Redesigning a minibinder against a Synechococcus DUF2555 protein

Our target was a DUF2555 domain-containing protein from Synechococcus: MSEPVAISESILAAHTEDSVAALAQRLDADDYANPFDSLNDWHLMRALAIHRPDLVRPYVHLVDQEPFDEE

The starting binder was 81 residues long: SNNNLLNNPAARRERRFQVAELEVLKKAVRKIVNGEMPVSDSDIERFIDILEDLASRAEEYGMHKVVRKAEELIEMLKKKL

Backbone model:
Amino acid sequence: MSEPVAISESILAAHTEDSVAALAQRLDADDYANPFDSLNDWHLMRALAIHRPDLVRPYVHLVDQEPFDEE
Amino acid sequence: SNNNLLNNPAARRERRFQVAELEVLKKAVRKIVNGEMPVSDSDIERFIDILEDLASRAEEYGMHKVVRKAEELIEMLKKKL
């Protein structure tokens, strides 16, 4: 049985400042032809915010937003 | 009414993630409904599952605005089936 955490860590470890900036640019542009691609990029950014916070600090607002008080 | 779920830092971060996740899903659903993206019925069912999961997690954290919006998005998608 493959180790999901080990695969996850390898994927996350491969990211650099340049690849994270490209990820953030795709999320900001929101010019996806496939709605699952936007969701996949969002989840990747969220995982990076948890495991590589130094890399994603300039972009953390894409995955971390204050709750609303409104109903 | 479980104060432990509301009072710890991990729970607060999860609630912030849920707000951001909802925003991404709102944009995607709008594009699907407006015909800006070709999607299959199977794709729509997958999105409904994703929204149901968000609604369930949001209900656990007392995020009733997130739950209501996720349920609205689910109903919009069901009309496309």

The site included a hydrophobic, largely helical patch formed by target P35, F36, L39 and W42. Acidic loops offered further contacts, at target D30 and along the tail from D64 onward, which also carried P67 and F68. The binder laid its first helix across the site, met the patch with a loop and its second helix, and reached the tail with its third.

Every structure and binding effect here was predicted by computation, and none was measured. Each design was made from the best one so far, which I'll call the reference, and compared with it. Changes were always in the binder.

1. We began with R16→L and R46→V. In the first helix, R16 had touched target D64, Q65 and E66, forming a salt bridge to D64 and a backbone hydrogen bond with Q65. In the second, binder R46 had rested on target F36. The predicted outcome was a loss of binding. Valine still reached F36, but leucine gave up both polar links, a plausible cause that the paired changes left unproven.

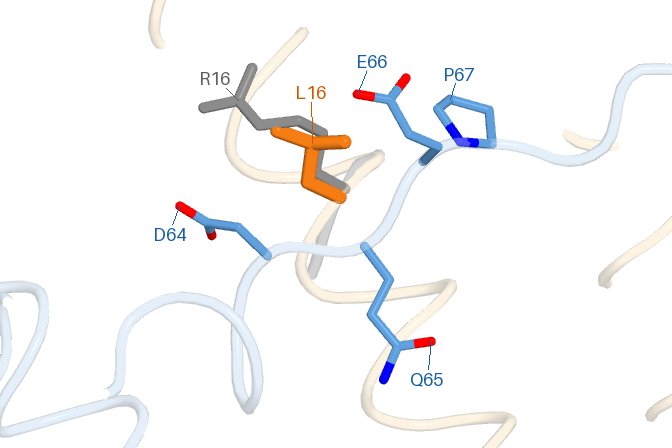
R16→L beside target D64, Q65, E66 and P67, with the old side chain gray, the new one orange and the target's residues blue. The close-ups each come from a single predicted structure, whose polar contacts are dashed; the description keeps to bonds found in a majority of the models.

2. Next came R46→Y alone, replacing the binder arginine that lay against target F36. Introducing it lowered predicted binding sharply. Tyrosine kept that contact, but binder K31 lost its bonds to target D30, while binder K27 gained a salt bridge there. The rigid ring may have altered how the binder sat, since the local contact did not explain the drop.

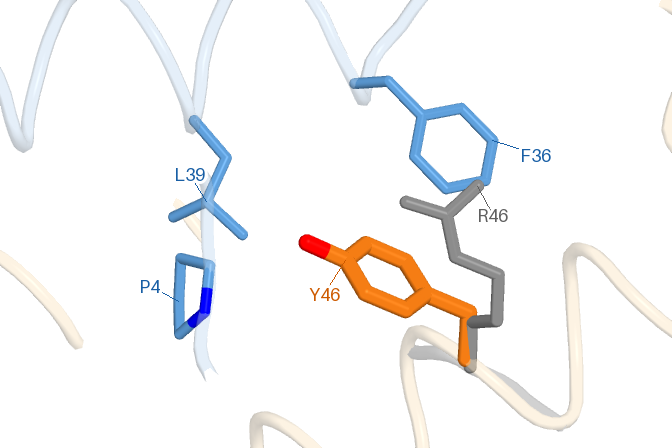
R46→Y with target P4, F36 and L39.

3. This design combined K27→R and K65→T. K27, in the first helix, had only grazed target D30. K65, in the third, had touched target F68, E70 and E71 and hydrogen-bonded to the E70 backbone. With both in place, the binder was predicted to outbind the reference, and the pair was carried forward. R27 formed a salt bridge with D30, T65 made two hydrogen bonds with E70, and binder K69 joined it against F68. Arginine's reach and threonine's compact hydroxyl side chain could each have helped to hold an acidic loop.

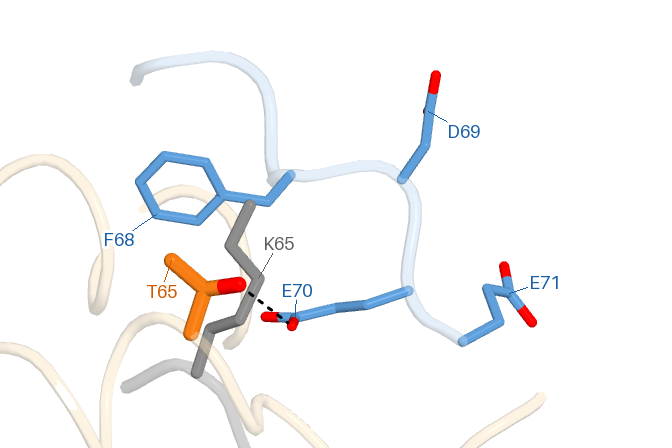
K65→T with target F68, D69, E70 and E71.

4. E14→A and E23→P both fell in the first helix, where E14 had formed a salt bridge with target R46 and E23 had brushed target Q65. Where these changes were made, computed affinity fell steeply. Alanine had no lasting contact, and proline met target Q65 and P67, while binder R16 lost its backbone bond with Q65. Proline lacks the amide hydrogen that a helix needs, so distortion may have compounded the missing charge pair.

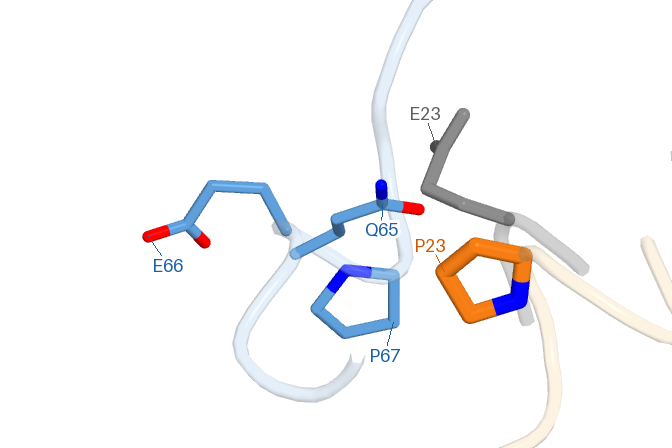
E23→P with target Q65, E66 and P67.

5. Also in the first helix were R13→M and V19→L. R13 had hydrogen-bonded to the backbone of target A49, and V19 had sat against target Q65, E66 and F68. The computed verdict was a large loss. Methionine made no stable contact, and leucine touched target Q65 and P67, while F68 lost binder positions 19, 66 and 69 as partners. Perhaps the longer leucine displaced the tail, although the vanished hydrogen bond could also have mattered.

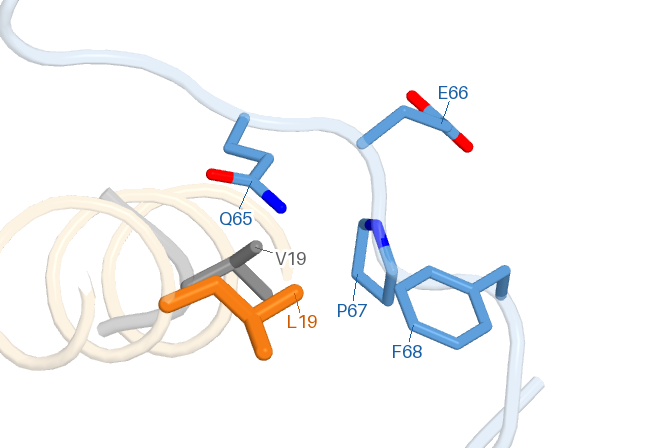
V19→L with target Q65, E66, P67 and F68.

6. F17→Y added a hydroxyl to a first-helix ring nestled among target R46, I50 and V63. The binder bearing it was predicted to stick less well than the reference. Tyrosine touched the same three residues, so the contacts offered no explanation. One possibility was the cost of partly burying a hydroxyl without a hydrogen-bond partner.

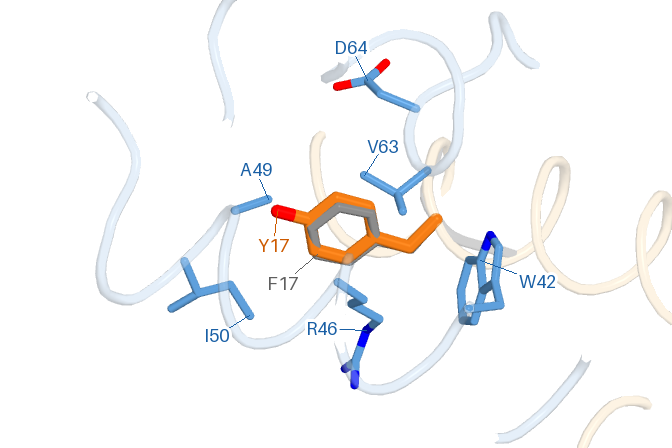
F17→Y with target W42, R46, I50 and V63.

7. R16→Q replaced the arginine that paired with target D64, bonded to the Q65 backbone and touched P67. The result was a large loss of predicted binding. Glutamine stayed against D64 and Q65 but made neither bond, and a new salt bridge from binder R13 to D64 evidently did not compensate. Together with the leucine design, this suggested that the acidic tail favored a long, positive side chain at position 16.

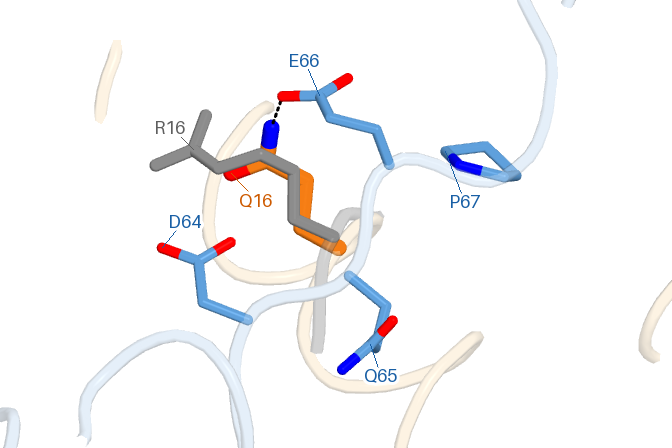
R16→Q with target D64, Q65, E66 and P67.

8. R13→F came with F17→K. The arginine had bonded to the backbone of target A49, and the phenylalanine had contacted target R46, I50 and V63. Introducing the pair greatly reduced modelled binding. F13 scarcely reached the target, K17 lay against target W42 and R46, and binder E14 lost its salt bridge. Placing lysine beside a target arginine was probably unfavorable, though neither change was tested alone.

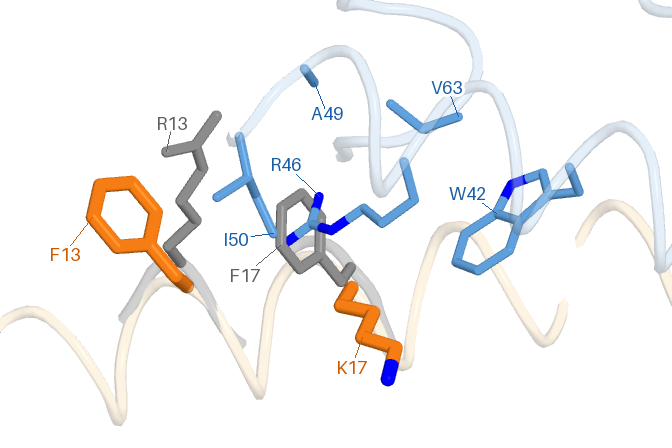
F17→K and R13→F with target W42, R46, A49, I50 and V63.

9. Then came E21→R in the first helix and G62→N in the loop before the third. E21 had leaned on target W42, and G62 had made only glancing contact with target E70. With these in place, the binder appeared to match the reference in predicted binding, and neither was kept. Both contacts persisted. The tryptophan seemed to accept either charge, perhaps because it met the side chain's hydrocarbon portion.

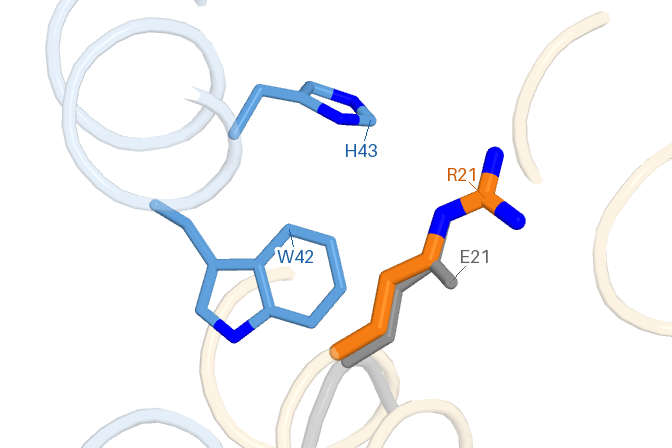
E21→R with target W42 and H43.

10. V19→T exchanged a methyl for a hydroxyl where the first helix met target Q65, E66 and F68. With this change, predicted affinity climbed, and the design became the reference. Threonine contacted target Q65, P67 and F68, and binder A20 gained target D64. No new hydrogen bond appeared, but a more polar side chain of valine's shape may have suited this partly polar stretch of the tail.

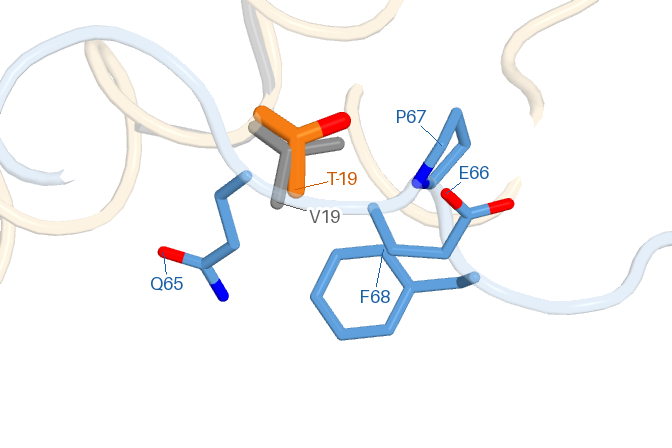
V19→T with target Q65, E66, P67 and F68.

11. The next pair was A28→R and F47→N. A28, in the first helix, had just reached target P35, while F47, in the second, had covered P35 and F36. The prediction was a heavy loss of binding. The binder shifted, asparagine made no lasting contact, and arginine merely skimmed the surface. Binder L25 and I32 also came away from target L39 and P35. Either polar newcomer could have disrupted the fit to this hydrophobic patch.

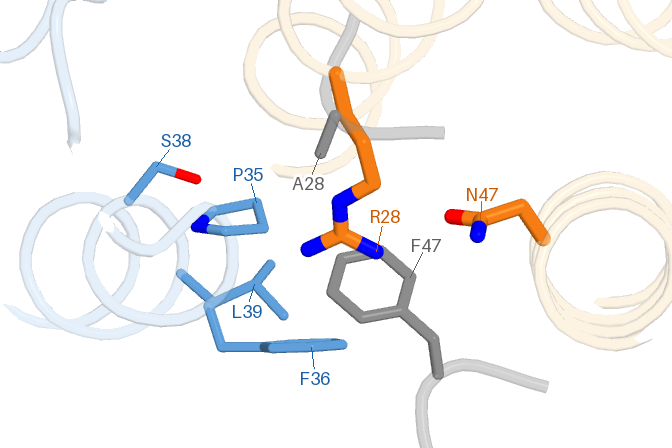
A28→R and F47→N with target P35, F36, S38 and L39.

12. F17→S and F47→Y replaced two rings, the first against target R46, I50 and V63, the second against target P35 and F36. The binder bearing them was expected to stick about as well as the reference, which stayed in place. Serine lost I50 and V63 but hydrogen-bonded to target R46. Tyrosine preserved its contacts and bonded to the P35 backbone. These new bonds may have offset the lost packing.

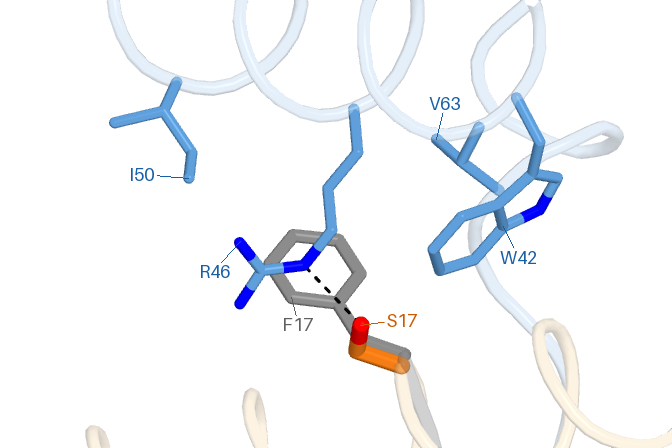
F17→S with target W42, R46, I50 and V63.

13. A20→H was paired with K69→Y. A20, in the first helix, had faced target W42, V63 and D64, and K69, in the third, had touched target F68. The outcome was no real change in predicted binding, and neither was retained. Histidine hydrogen-bonded to target W42 and the L62 backbone, and tyrosine stayed on F68. Binder R27 lost its salt bridge to target D30, however, so gains and losses may have cancelled.

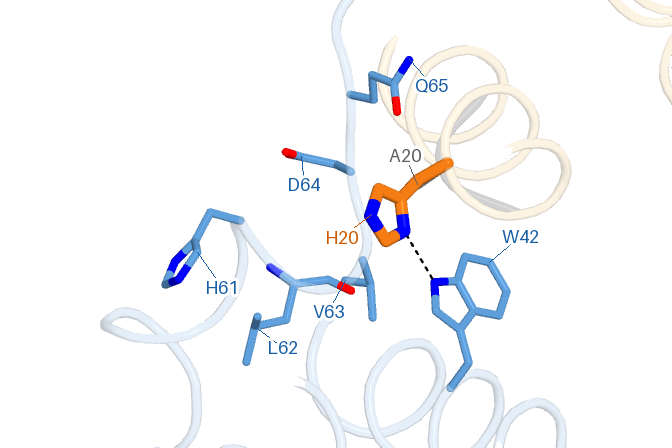
A20→H with target W42, L62, V63, D64 and Q65.

14. E21→Q and A28→M altered first-helix residues that had touched target W42 and, faintly, target P35. Introducing them left predicted binding intact and the reference unchanged. Glutamine remained on W42, and methionine settled against target P35 and S38, while binder I32 lost P35 and binder A20 lost W42. There was apparently room for a flexible, nonpolar side chain, but it seemed only to trade contacts.

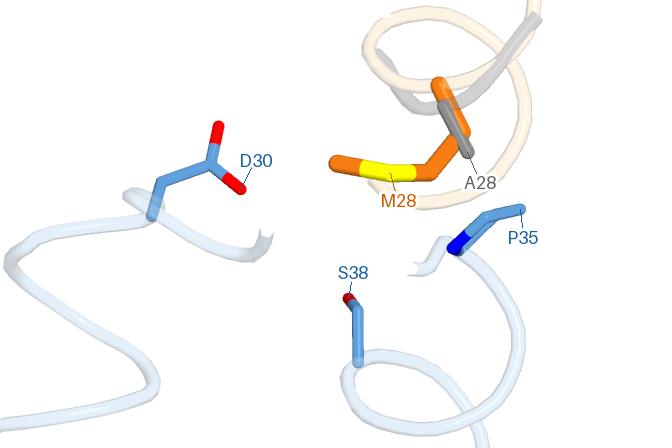
A28→M with target D30, P35 and S38.

15. K31→S shortened a first-helix residue that had held target D30 through a salt bridge and a hydrogen bond to its backbone. Here, computed affinity dropped sharply. Serine made no stable contact, and binder M37 lost target Y32 and N34. The lysine's length and charge had probably anchored this edge of the interface.

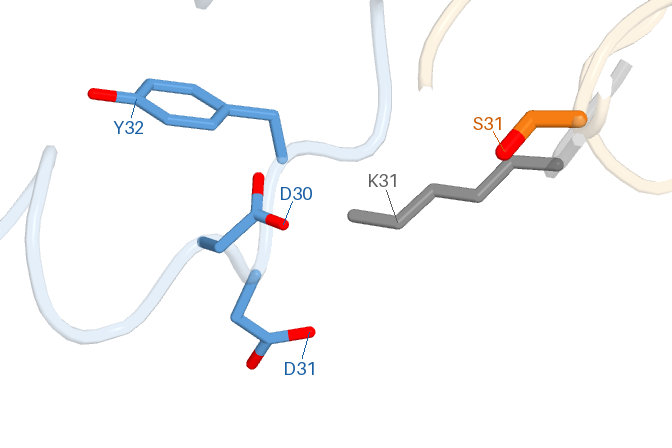
K31→S with target D30, D31 and Y32.

16. H64→P lay at the start of the third helix, where histidine had hardly touched target E70. The computed verdict was neutral, and the reference stood. Proline made fuller contact with E70, without evident benefit. It was probably tolerated because a helix's first turn does not need its amide hydrogens for helical bonding.

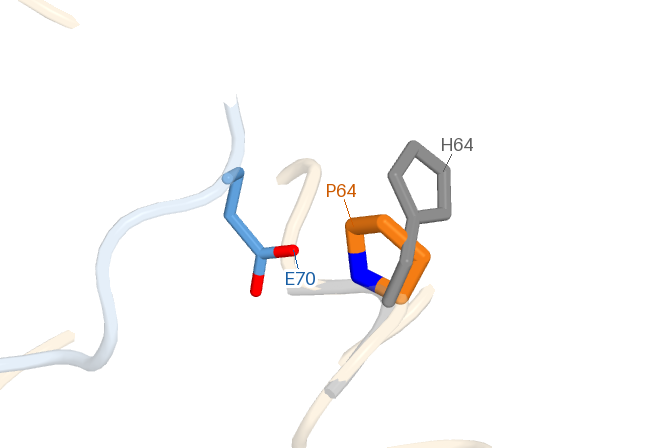
H64→P with target E70.

17. R13→Q accompanied V39→I. In this reference, R13 had only brushed target I50, while V39, in the loop after the first helix, had rested on target P35. The binder bearing both was predicted to hold on about as well as the reference and did not replace it. Glutamine grazed target D64, and isoleucine only lightly touched P35, suggesting that both positions were peripheral here.

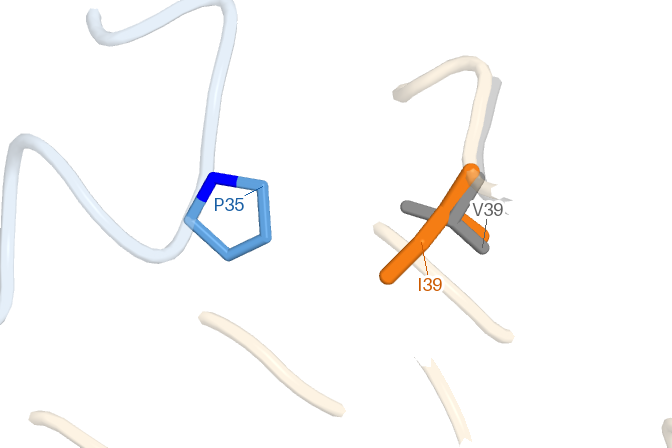
V39→I with target P35.

18. K31→R and F47→L changed the lysine bonded to target D30 and the ring lying on target P35 and F36. With both in place, the binder appeared to equal the reference in modelled binding, and neither was adopted. Arginine preserved both bonds to D30, and leucine still covered P35 and F36, although some nearby packing was lost. Conserving charge at one position and hydrophobicity at the other seemed sufficient.

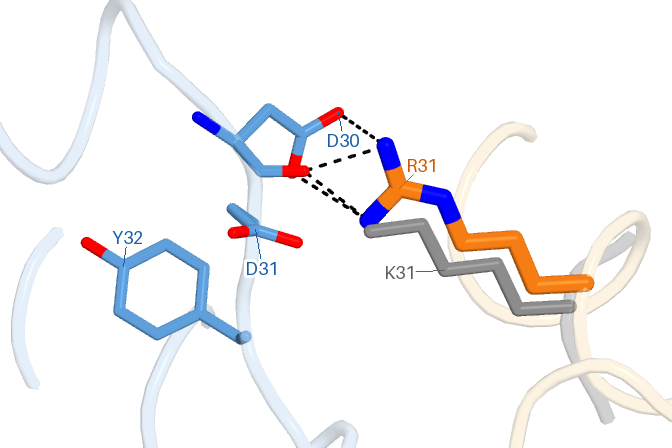
K31→R with target D30, D31 and Y32.

The best design overall was the tenth, carrying V19→T, K27→R and K65→T: SNNNLLNNPAARRERRFQTAELEVLKRAVRKIVNGEMPVSDSDIERFIDILEDLASRAEEYGMHTVVRKAEELIEMLKKKL

It was predicted to bind far better than the starting design, and its interface was modelled with confidence.

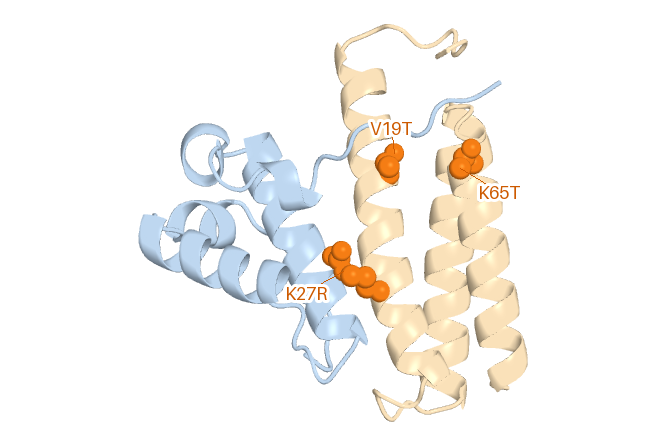
The whole final complex, with the target pale blue, the binder pale orange and the side chains that differ from the start as orange spheres.

So what did this target want from a binder? The predictions favored long, positive side chains facing its acidic loops: arginine at binder position 16 for target D64, and lysine or arginine at 31 for target D30. They favored threonine at 19 against the tail and, as a pair, arginine at 27 for target D30 with threonine at 65 for target E70.

On the target's helices, they favored hydrophobic cover for P35 and F36 from binder position 47, where phenylalanine, tyrosine and leucine all appeared in comparable designs. Phenylalanine suited binder position 17, although serine held level when accompanied by tyrosine at 47. Binder positions 21 and 64 were permissive.

The predictions argued against neutral replacements for binder R16, serine at 31, and tyrosine at 17 or 46. With less certainty, because the changes came in pairs, they also discouraged removing binder E14, putting proline within the first helix, and using lysine at 17, leucine at 19, arginine at 28 or asparagine at 47.